Tuning a nanobody against a DUF952 domain-containing protein

Our target is a DUF952 domain-containing protein, or possibly one domain of it: MSIILHITSRRQWRQSKIAREYRDDTLDSDGFIHCSTLEQIIKVANALFHGRRDLVLLCIESDRVKAEIKYEGVKGGELYPHIYGPLNIDAVINVLDLKPDKNGMFQLPRELTVCPDKNYTA

Our starting binder is a nanobody of 119 residues: QVQLQESGGGLVQAGGSLRLSCAASGSISEKPYEGWYRQAPGKLRELVAAIEPKSNTSYADSVKGRFTISRDNAKNTVYLQMNSLKAEDTAVYYCNAFEPGRGFYAFYWGQGTQVTVSS

Here is the predicted structure of the unmutated complex.
Amino acid sequence: MSIILHITSRRQWRQSKIAREYRDDTLDSDGFIHCSTLEQIIKVANALFHGRRDLVLLCIESDRVKAEIKYEGVKGGELYPHIYGPLNIDAVINVLDLKPDKNGMFQLPRELTVCPDKNYTA
Amino acid sequence: QVQLQESGGGLVQAGGSLRLSCAASGSISEKPYEGWYRQAPGKLRELVAAIEPKSNTSYADSVKGRFTISRDNAKNTVYLQMNSLKAEDTAVYYCNAFEPGRGFYAFYWGQGTQVTVSS
């Protein structure tokens, strides 16, 4: 139905392809994999991953995810997609390099700025 | 619950200056990650300046050398000094704060303040 996004390291993604499933460390610590919408991803990248040069962005088709997805957030805040279980690899429809600029800042990859908006009433 | 309120926007001629303020109220961790974003019509929100908990600052290339982010901890306020403004700086400017350590991502937004740069 819609694209949700997840940031991870290039190494972690490579290992997950071998294992045929993706498990983020937050499955153990938080109980779910943190994901973001297109509108959320850049602030997440900059706040949590600033300056990292080893990252990829997983583009996930939510309809293909086998684990439960819940949209959750702190009271009064935005809701974020959370995957409550390992991520099946076939739900990842694209993998983009996520590199900061020379100042350590992330901006939205060009490939995502041309993705069709499925909702015209936004 | 944290509330952020921007002020200082307006209409300014190219080459001019504005100073935006973002006042925080409510309970927030000691030194959150804070930033200024902007959104022009038809575009997604983009980060223009950030200040880390340890006070390191960073800027998008498009504003570096012209904009300065700063924080006044006594007033619980973050500022964006915008100099040498250009028409392409026209946007709604939003402040944002990230409070780490909450399990769920805890980002807080202000309501936004319009900056319009006329040529």
């Amino acid at each position: 139905m819609s694209i949700i996004l997840h940031i991870t390291s290039r190494r972690q993604w490579r290992q997950s392809k071998i294992a045929r499933e993706y498990r983020d460390d937050t499955l153990d610590s938080d109980g779910f994999i943190h994901c973001s919408t297109l509108e959320q991803i850049i602030k997440v990248a900059n706040a949590l991953f600033h300056g990292r040069r080893d990252l990829v962005l997983l583009c996930i088709e939510s309809d293909r995810v086998k684990a439960e997805i819940k949209y959750e957030g702190v009271k009064g805040g935005e809701l974020y997609p959370h995957i409550y279980g390992p991520l099946n690899i076939d739900a990842v429809i694209n993998v983009l390099d996520l590199k900061p600029d020379k100042n350590g800042m992330f901006q939205l990859p060009r490939e995502l700025t041309v993705c069709p908006d499925k909702n015209y009433t936004a | 619950q944290v509330q952020l309120q921007e002020s200082g926007g307006g209409l300014v001629q190219a080459g001019g200056s504005l100073r935006l303020s973002c006042a925080a109220s409510g309970s927030i961790s000691e030194k959150p990650y804070e930033g200024w974003y902007r959104q022009a019509p038809g575009k997604l929100r983009e980060l223009v300046a950030a200040i880390e908990p340890k006070s390191n600052t960073s800027y998008a290339d498009s504003v570096k050398g012209r904009f300065t982010i700063s924080r006044d901890n006594a007033k619980n306020t973050v500022y964006l000094q915008m100099n040498s403004l250009k028409a392409e700086d026209t946007a709604v400017y939003y402040c944002n704060a990230f409070e780490p350590g909450r399990g769920f991502y805890a980002f807080y937004w202000g309501q936004g303040t319009q900056v319009t740069v006329s040529s």

The site on the target includes a helix bearing Lys43, Val44, Ala47 and Leu48, a stretch from Glu72 to His82 that runs through a loop, and a patch formed by Asp30, Phe32 and His34. Numbering is sequential along each chain and follows no antibody scheme. All structures and binding outcomes here are computational estimates, and none has been measured. Every replacement is made in the binder, and each mutant is compared with the template, our best design so far.

We begin in CDR3, where Gly103 only grazes the target's Asp30, Phe32 and His34. Tighter or looser binding after G103R? Tighter, by prediction. The arginine hydrogen-bonds to the backbone of Asp30 and lies against both Asp30 and Phe32, although the binder's Phe104 loses touch with target Val74. A long, positive side chain probably suits this acidic spot. The mutant becomes our template.

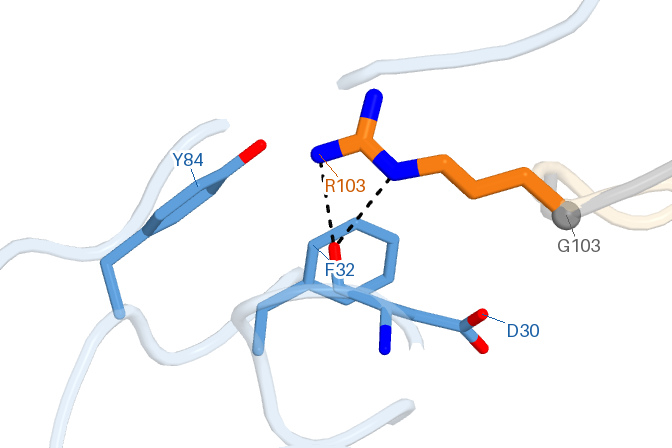
G103R is shown near target Asp30, Phe32 and Tyr84, with the old residue in gray, the new in orange and the target's in blue. Here and below, any dashes link polar atoms that lie close in one sampled model; the text counts only contacts that most of the models share.

Tyr33 in CDR1 rests on target Asn46 and Ala47 and hydrogen-bonds to the Asn46 backbone, while Phe104 in CDR3 meets target Phe32, Glu72, Gly73 and His82. Does Y33M with F104Y cost us anything? Yes, predicted binding drops. Tyr104 adds a hydrogen bond to Glu72 and contact with target Val74, and binder Ser58 bonds to target His50, but Met33 loses the backbone bond. That loss may outweigh the gains, though this pair cannot separate the effects.

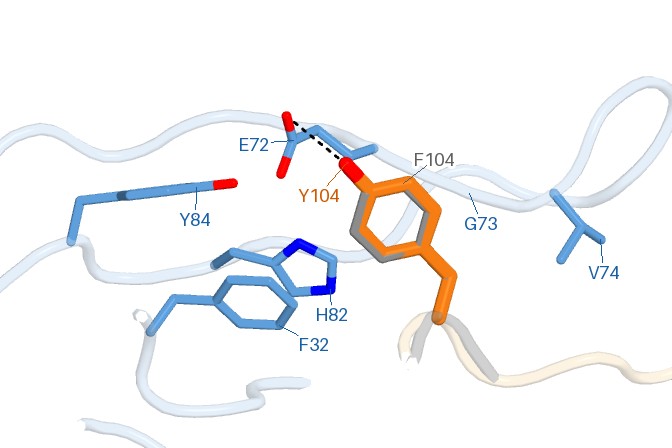
F104Y is shown among target Phe32, Glu72, Gly73, Val74 and His82.

Arg103 holds target Asp30 and Phe32, and nearby Tyr105 sits against target His34, Val44, Leu48 and Tyr80. We need a binder at least as good as the template. Does R103N with Y105D clear that bar? No, it is predicted to fall far short. No reliable bound arrangement emerges, so we have no new contacts to read and cannot yet apportion the damage.

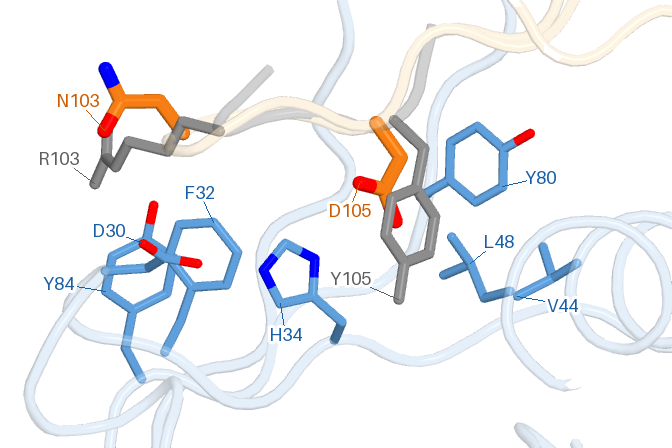
R103N and Y105D are shown with target Asp30, Phe32, His34 and Tyr80.

Now take R103N alone, removing the arginine from target Asp30 and Phe32. Tighter or looser? Looser, in the model. The asparagine still touches Asp30, and its backbone bonds to target His34, but the Asp30 hydrogen bond and the Phe32 contact are gone. It is probably too short. Since this loss is milder than the pair's, Y105D likely added harm of its own.

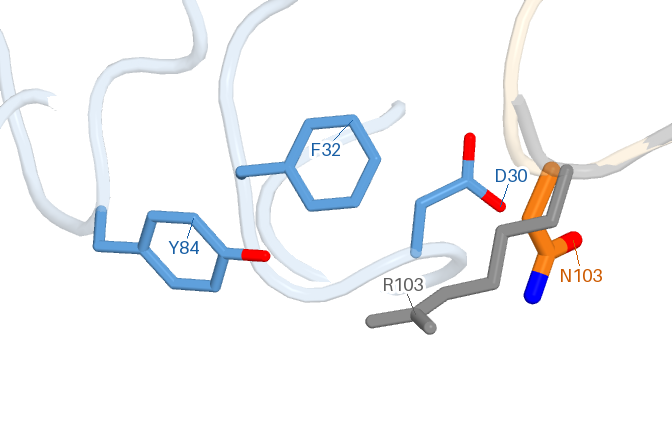
R103N is shown beside target Asp30, Phe32 and Tyr84.

Ala50 in CDR2 scarcely reaches target Met105, while Phe104 lies between target Phe32 and the Glu72 region. Is there a price for A50I with F104I? Yes, computed binding weakens. Ile50 reaches target Asn46, but the binder's Tyr33 loses its hold on that residue. Ile104 trades Phe32 for target Val74. Crowding near Asn46 or the missing aromatic ring could each be responsible.

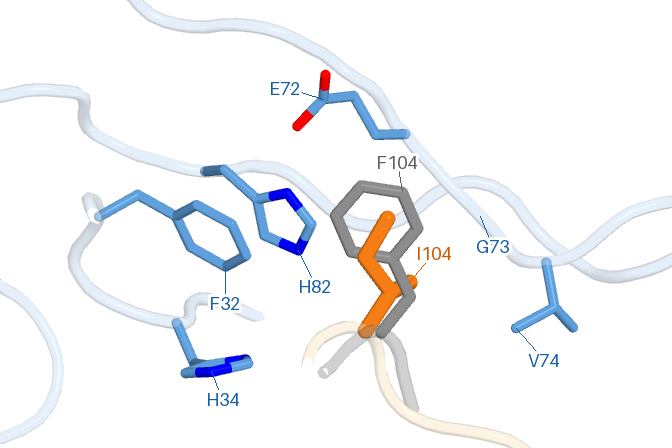
F104I is shown with target Phe32, Glu72, Gly73, Val74 and His82.

Ser58 in CDR2 touches target Met105, and the binder's Tyr105 touches target His34, Val44, Leu48 and Tyr80. Does S58L with Y105W at least match the template? No, the prediction puts it below. Both larger residues keep the same partners, and binder Phe107 even gains target Tyr80, so the contacts do not explain the loss.

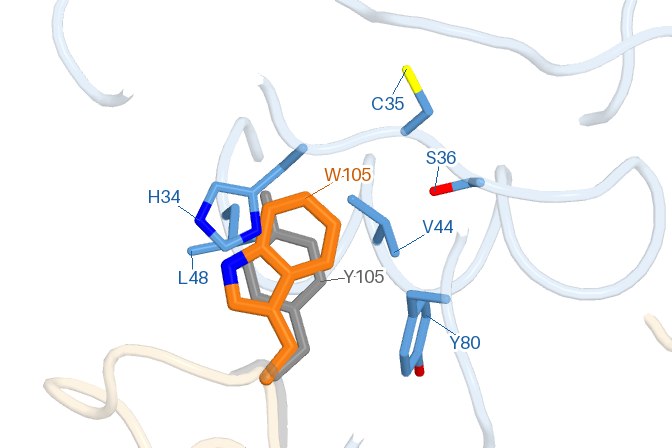
Y105W is shown against target His34, Val44, Leu48 and Tyr80.

Return to Arg103, bonded to the backbone of target Asp30. Tighter or looser after the charge reversal R103E? Looser, we predict. Glutamate still lies against target Asp30 and Phe32, but it loses the hydrogen bond and puts a negative charge beside another. Repulsion is a likely contributor, which suggests that reaching this patch is not enough.

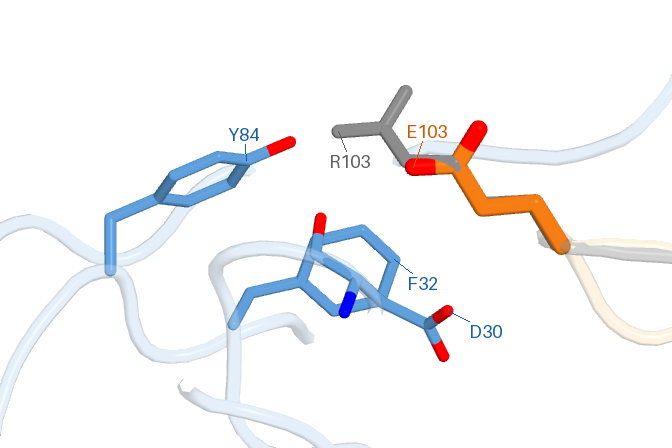
R103E is shown near target Asp30, Phe32 and Tyr84.

Tyr33 covers target Asn46 and Ala47 and bonds to the backbone there. Does Y33M by itself cost us anything? Yes, some modelled binding is lost. Methionine keeps both neighbors but has no hydroxyl to donate a hydrogen bond, which is the probable reason. This replacement could account for the earlier loss alongside F104Y, whose own effect remains unknown.

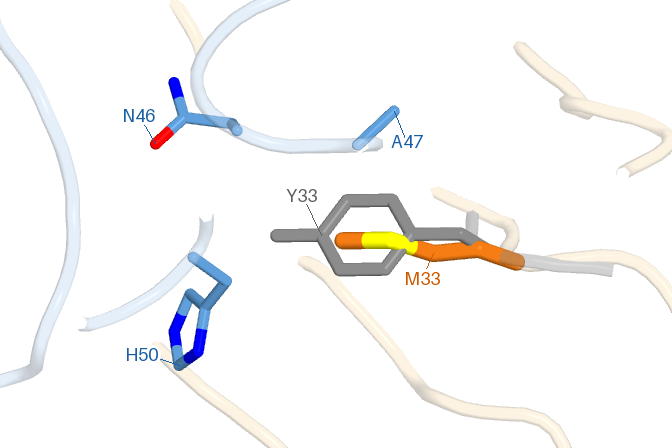
Y33M is shown with target Asn46, Ala47 and His50.

Phe107 in CDR3 leans on the target helix at Lys43, Val44 and Ala47. Does F107L meet the template's standard? No, it is predicted to miss by a wide margin. Leucine keeps Lys43 and finds target Tyr80 but leaves Val44 and Ala47, and binder Tyr33 comes away from target Asn46. Leucine seems to give up helix packing without any strong interaction in return.

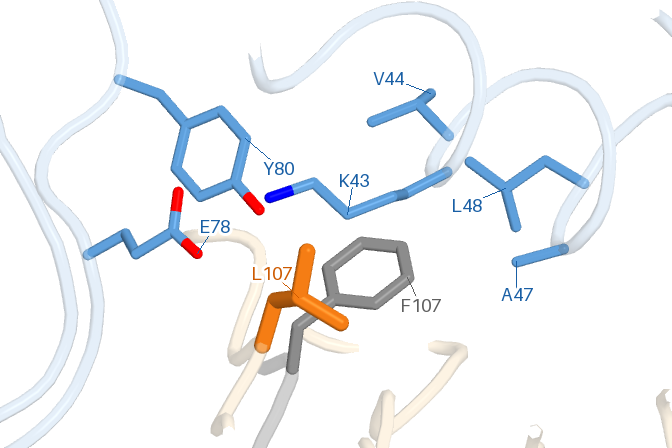
F107L is shown among target Lys43, Val44, Ala47 and Tyr80.

Ser58 has just target Met105 for a partner. Tighter or looser after S58D? Looser, according to the calculation. Yet aspartate keeps Met105 and adds both packing and a hydrogen bond with target His50. The contacts do not account for this, although stripping water from a charged group may cost more than the bond repays.

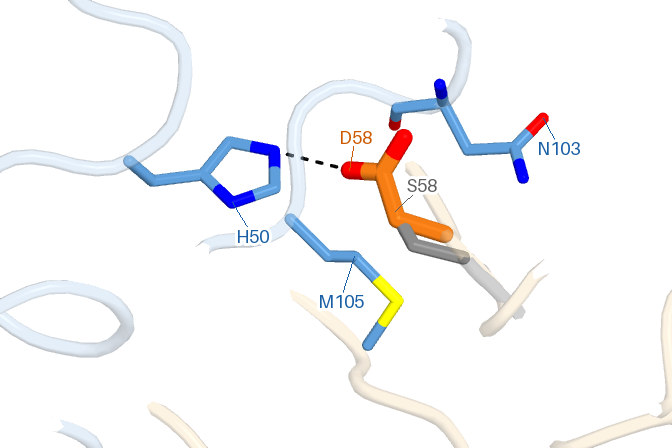
S58D is shown beside target His50, Asn103 and Met105.

Ala106 in CDR3 touches target Val74, and Phe107 rests on the target helix. Do we give anything up with A106M and F107Y? Yes, a great deal of predicted binding, and the model finds no trustworthy placement for the nanobody. Both side chains grow, so crowding is plausible, but we cannot single out either.

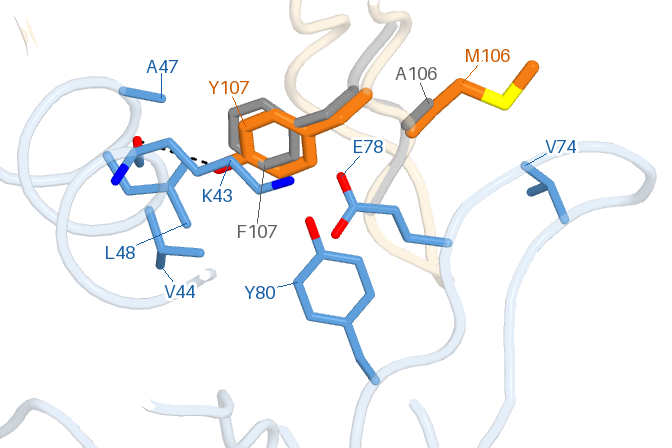
A106M and F107Y are shown with target Lys43, Val44, Ala47 and Val74.

Consider Phe104, against target Phe32, Glu72, Gly73 and His82, together with Phe107, against target Lys43, Val44 and Ala47. Does F104L with F107D clear our bar? Yes, and it is predicted to surpass it. The nanobody shifts on the target, and Leu104 retains only Phe32 and Gly73. Asp107 forms a salt bridge with Lys43, a hydrogen bond to target Tyr80 and a backbone-to-backbone bond with target Glu78, despite that residue's like charge. Binder Asn96 and Phe98 also engage Lys43 as framework Tyr37 leaves it, and Tyr33 moves its bond to the backbone of target Ala47. This polar network plausibly repays the lost packing, though the two replacements are tested together. Both enter the template, joining G103R.

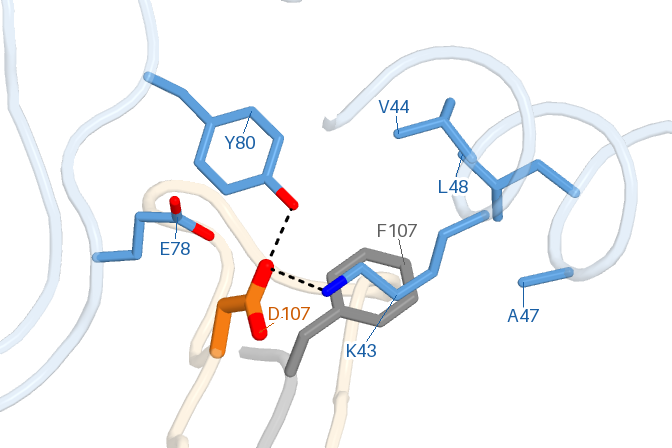
F107D is shown among target Lys43, Val44, Ala47, Glu78 and Tyr80.

In this new template, Tyr105 is nestled against target His34 and Tyr80. Tighter or looser after Y105D? Much looser, by prediction. Aspartate merely brushes target His34, Gly73 and Val74, and binder Leu104 slips off target Phe32. A short, charged side chain apparently cannot stand in for a ring among these aromatic neighbors.

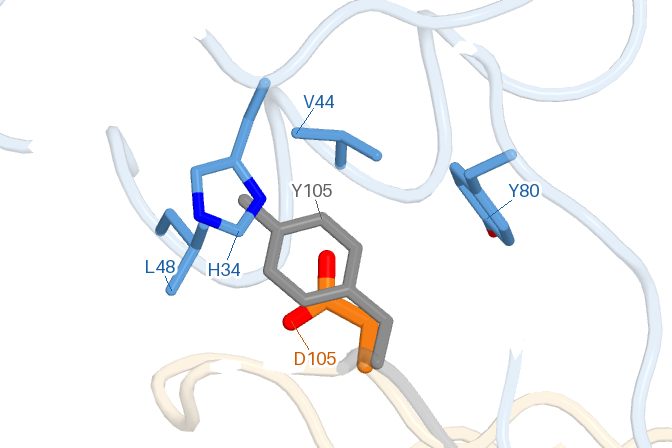
Y105D is shown with target His34, Val44, Leu48 and Tyr80.

Phe98, early in CDR3, contacts target Lys43, Val44 and Ala47. Does adding a hydroxyl with F98Y cost us anything? Yes, expected binding falls. Tyr98 loses Val44, and binder Leu104 loses target Phe32. The hydroxyl may sit poorly by the nonpolar valine and nudge the loop aside.

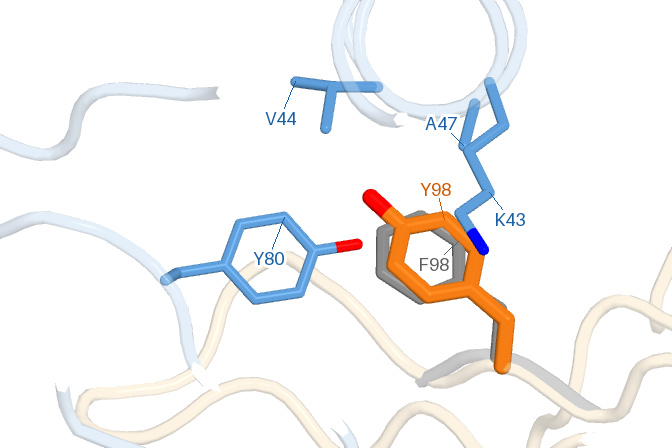
F98Y is shown against target Lys43, Val44, Ala47 and Tyr80.

Ser58 now only skims target Met105, and Gly101 in CDR3 has no lasting partner. Is S58Y with G101V at least as good as the template? Yes, it roughly matches it in the prediction. Tyr58 settles onto Met105, while Val101 still finds no steady contact. Binder Tyr33 gains packing but loses its backbone bond, so gains and losses may cancel. We keep the template.

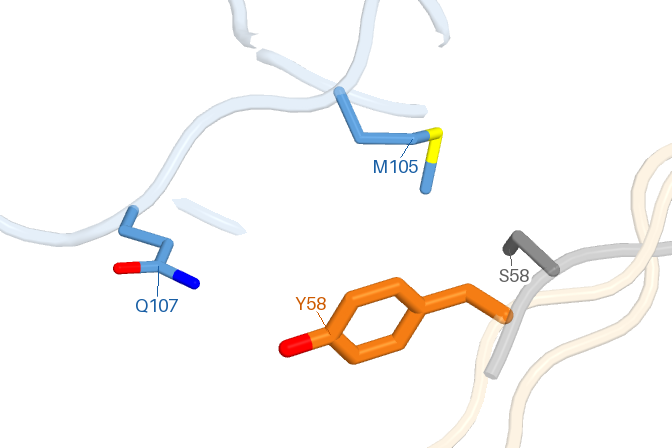
S58Y is shown near target Met105 and Gln107.

Leu104 touches target Phe32 and Gly73, and Ala106 touches target Val74. Tighter or looser after L104F with A106G? Neither, really, as computed, so the template stays. The restored ring regains target Glu72 and His82, while glycine nearly lets go of Val74. These effects may offset each other, but the tie also hints that Asp107 matters more than Leu104 to the earlier gain.

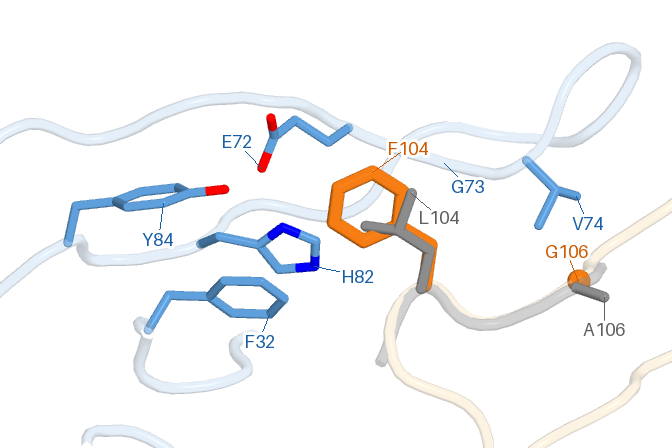
L104F and A106G are shown with target Phe32, Glu72, Gly73, Val74 and His82.

Tyr105 lies on target His34 and Tyr80, and Asp107 pairs with target Lys43. Does Y105K with D107N carry a cost? Yes, a large predicted one, with no credible complex to inspect. Losing the ring and losing the negative charge could both matter, and this mutant cannot tell them apart.

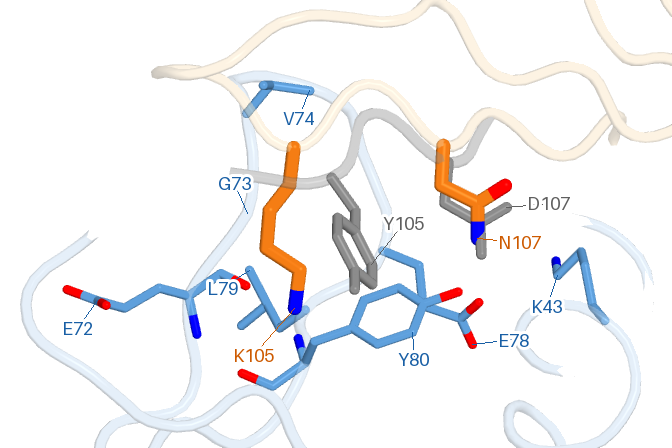
Y105K and D107N are laid onto the template's pose near target Lys43, Val74, Glu78 and Tyr80.

Tyr33 rests on target Ala47 and bonds to its backbone. Does Y33L keep us level with the template? No, predicted binding falls short. Leucine hardly reaches Ala47, and new contacts from binder Pro100 and Tyr108 do not appear to compensate. As with methionine, the missing hydroxyl is a likely cause, here compounded by shorter reach.

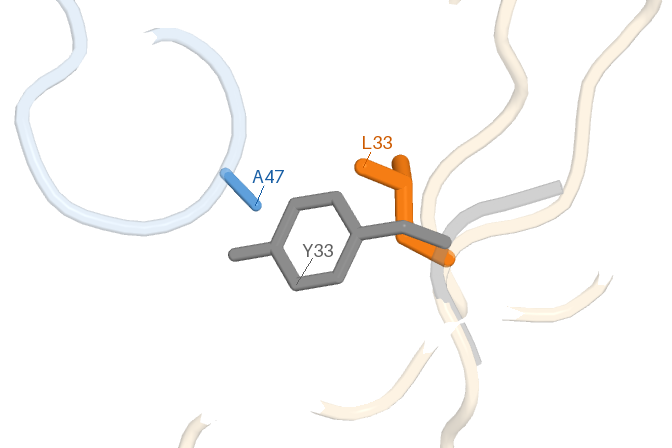
Y33L is shown beside target Ala47.

The best design overall therefore carries G103R, F104L and F107D. It is predicted to bind far better than the starting nanobody, with a confidently modelled interface.

Its sequence is: QVQLQESGGGLVQAGGSLRLSCAASGSISEKPYEGWYRQAPGKLRELVAAIEPKSNTSYADSVKGRFTISRDNAKNTVYLQMNSLKAEDTAVYYCNAFEPGRRLYADYWGQGTQVTVSS

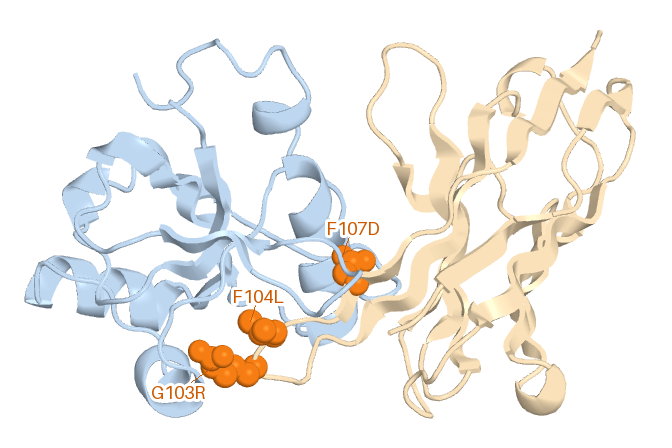
The whole final complex is shown with the target in pale blue, the binder in pale orange and the side chains that differ from the start as orange spheres.

So what does this target want from a binder? The predictions favor an interface carried mainly by CDR3. They favor arginine at binder position 103 to reach target Asp30 and Phe32, tyrosine at 105 against target His34 and Tyr80, and phenylalanine at 98 on the target helix. At 107 they favor aspartate facing target Lys43 and Tyr80, with the caveat that it arrives together with leucine at 104. Phenylalanine at 104 does about as well when paired with glycine at 106. Outside CDR3, they favor tyrosine at 33, whose hydroxyl can reach the helix backbone.

In the binder, the predictions disfavor asparagine or glutamate at 103, aliphatic side chains at 33, a hydroxyl on the ring at 98 and aspartate at 58. They weigh most heavily against aspartate at 105, leucine at 107, enlarging 106 and 107 together, and removing both the ring at 105 and the charge at 107. Extra contacts alone do not reliably improve predicted binding; what seems to count is whether each side chain's shape and charge suit the patch it faces.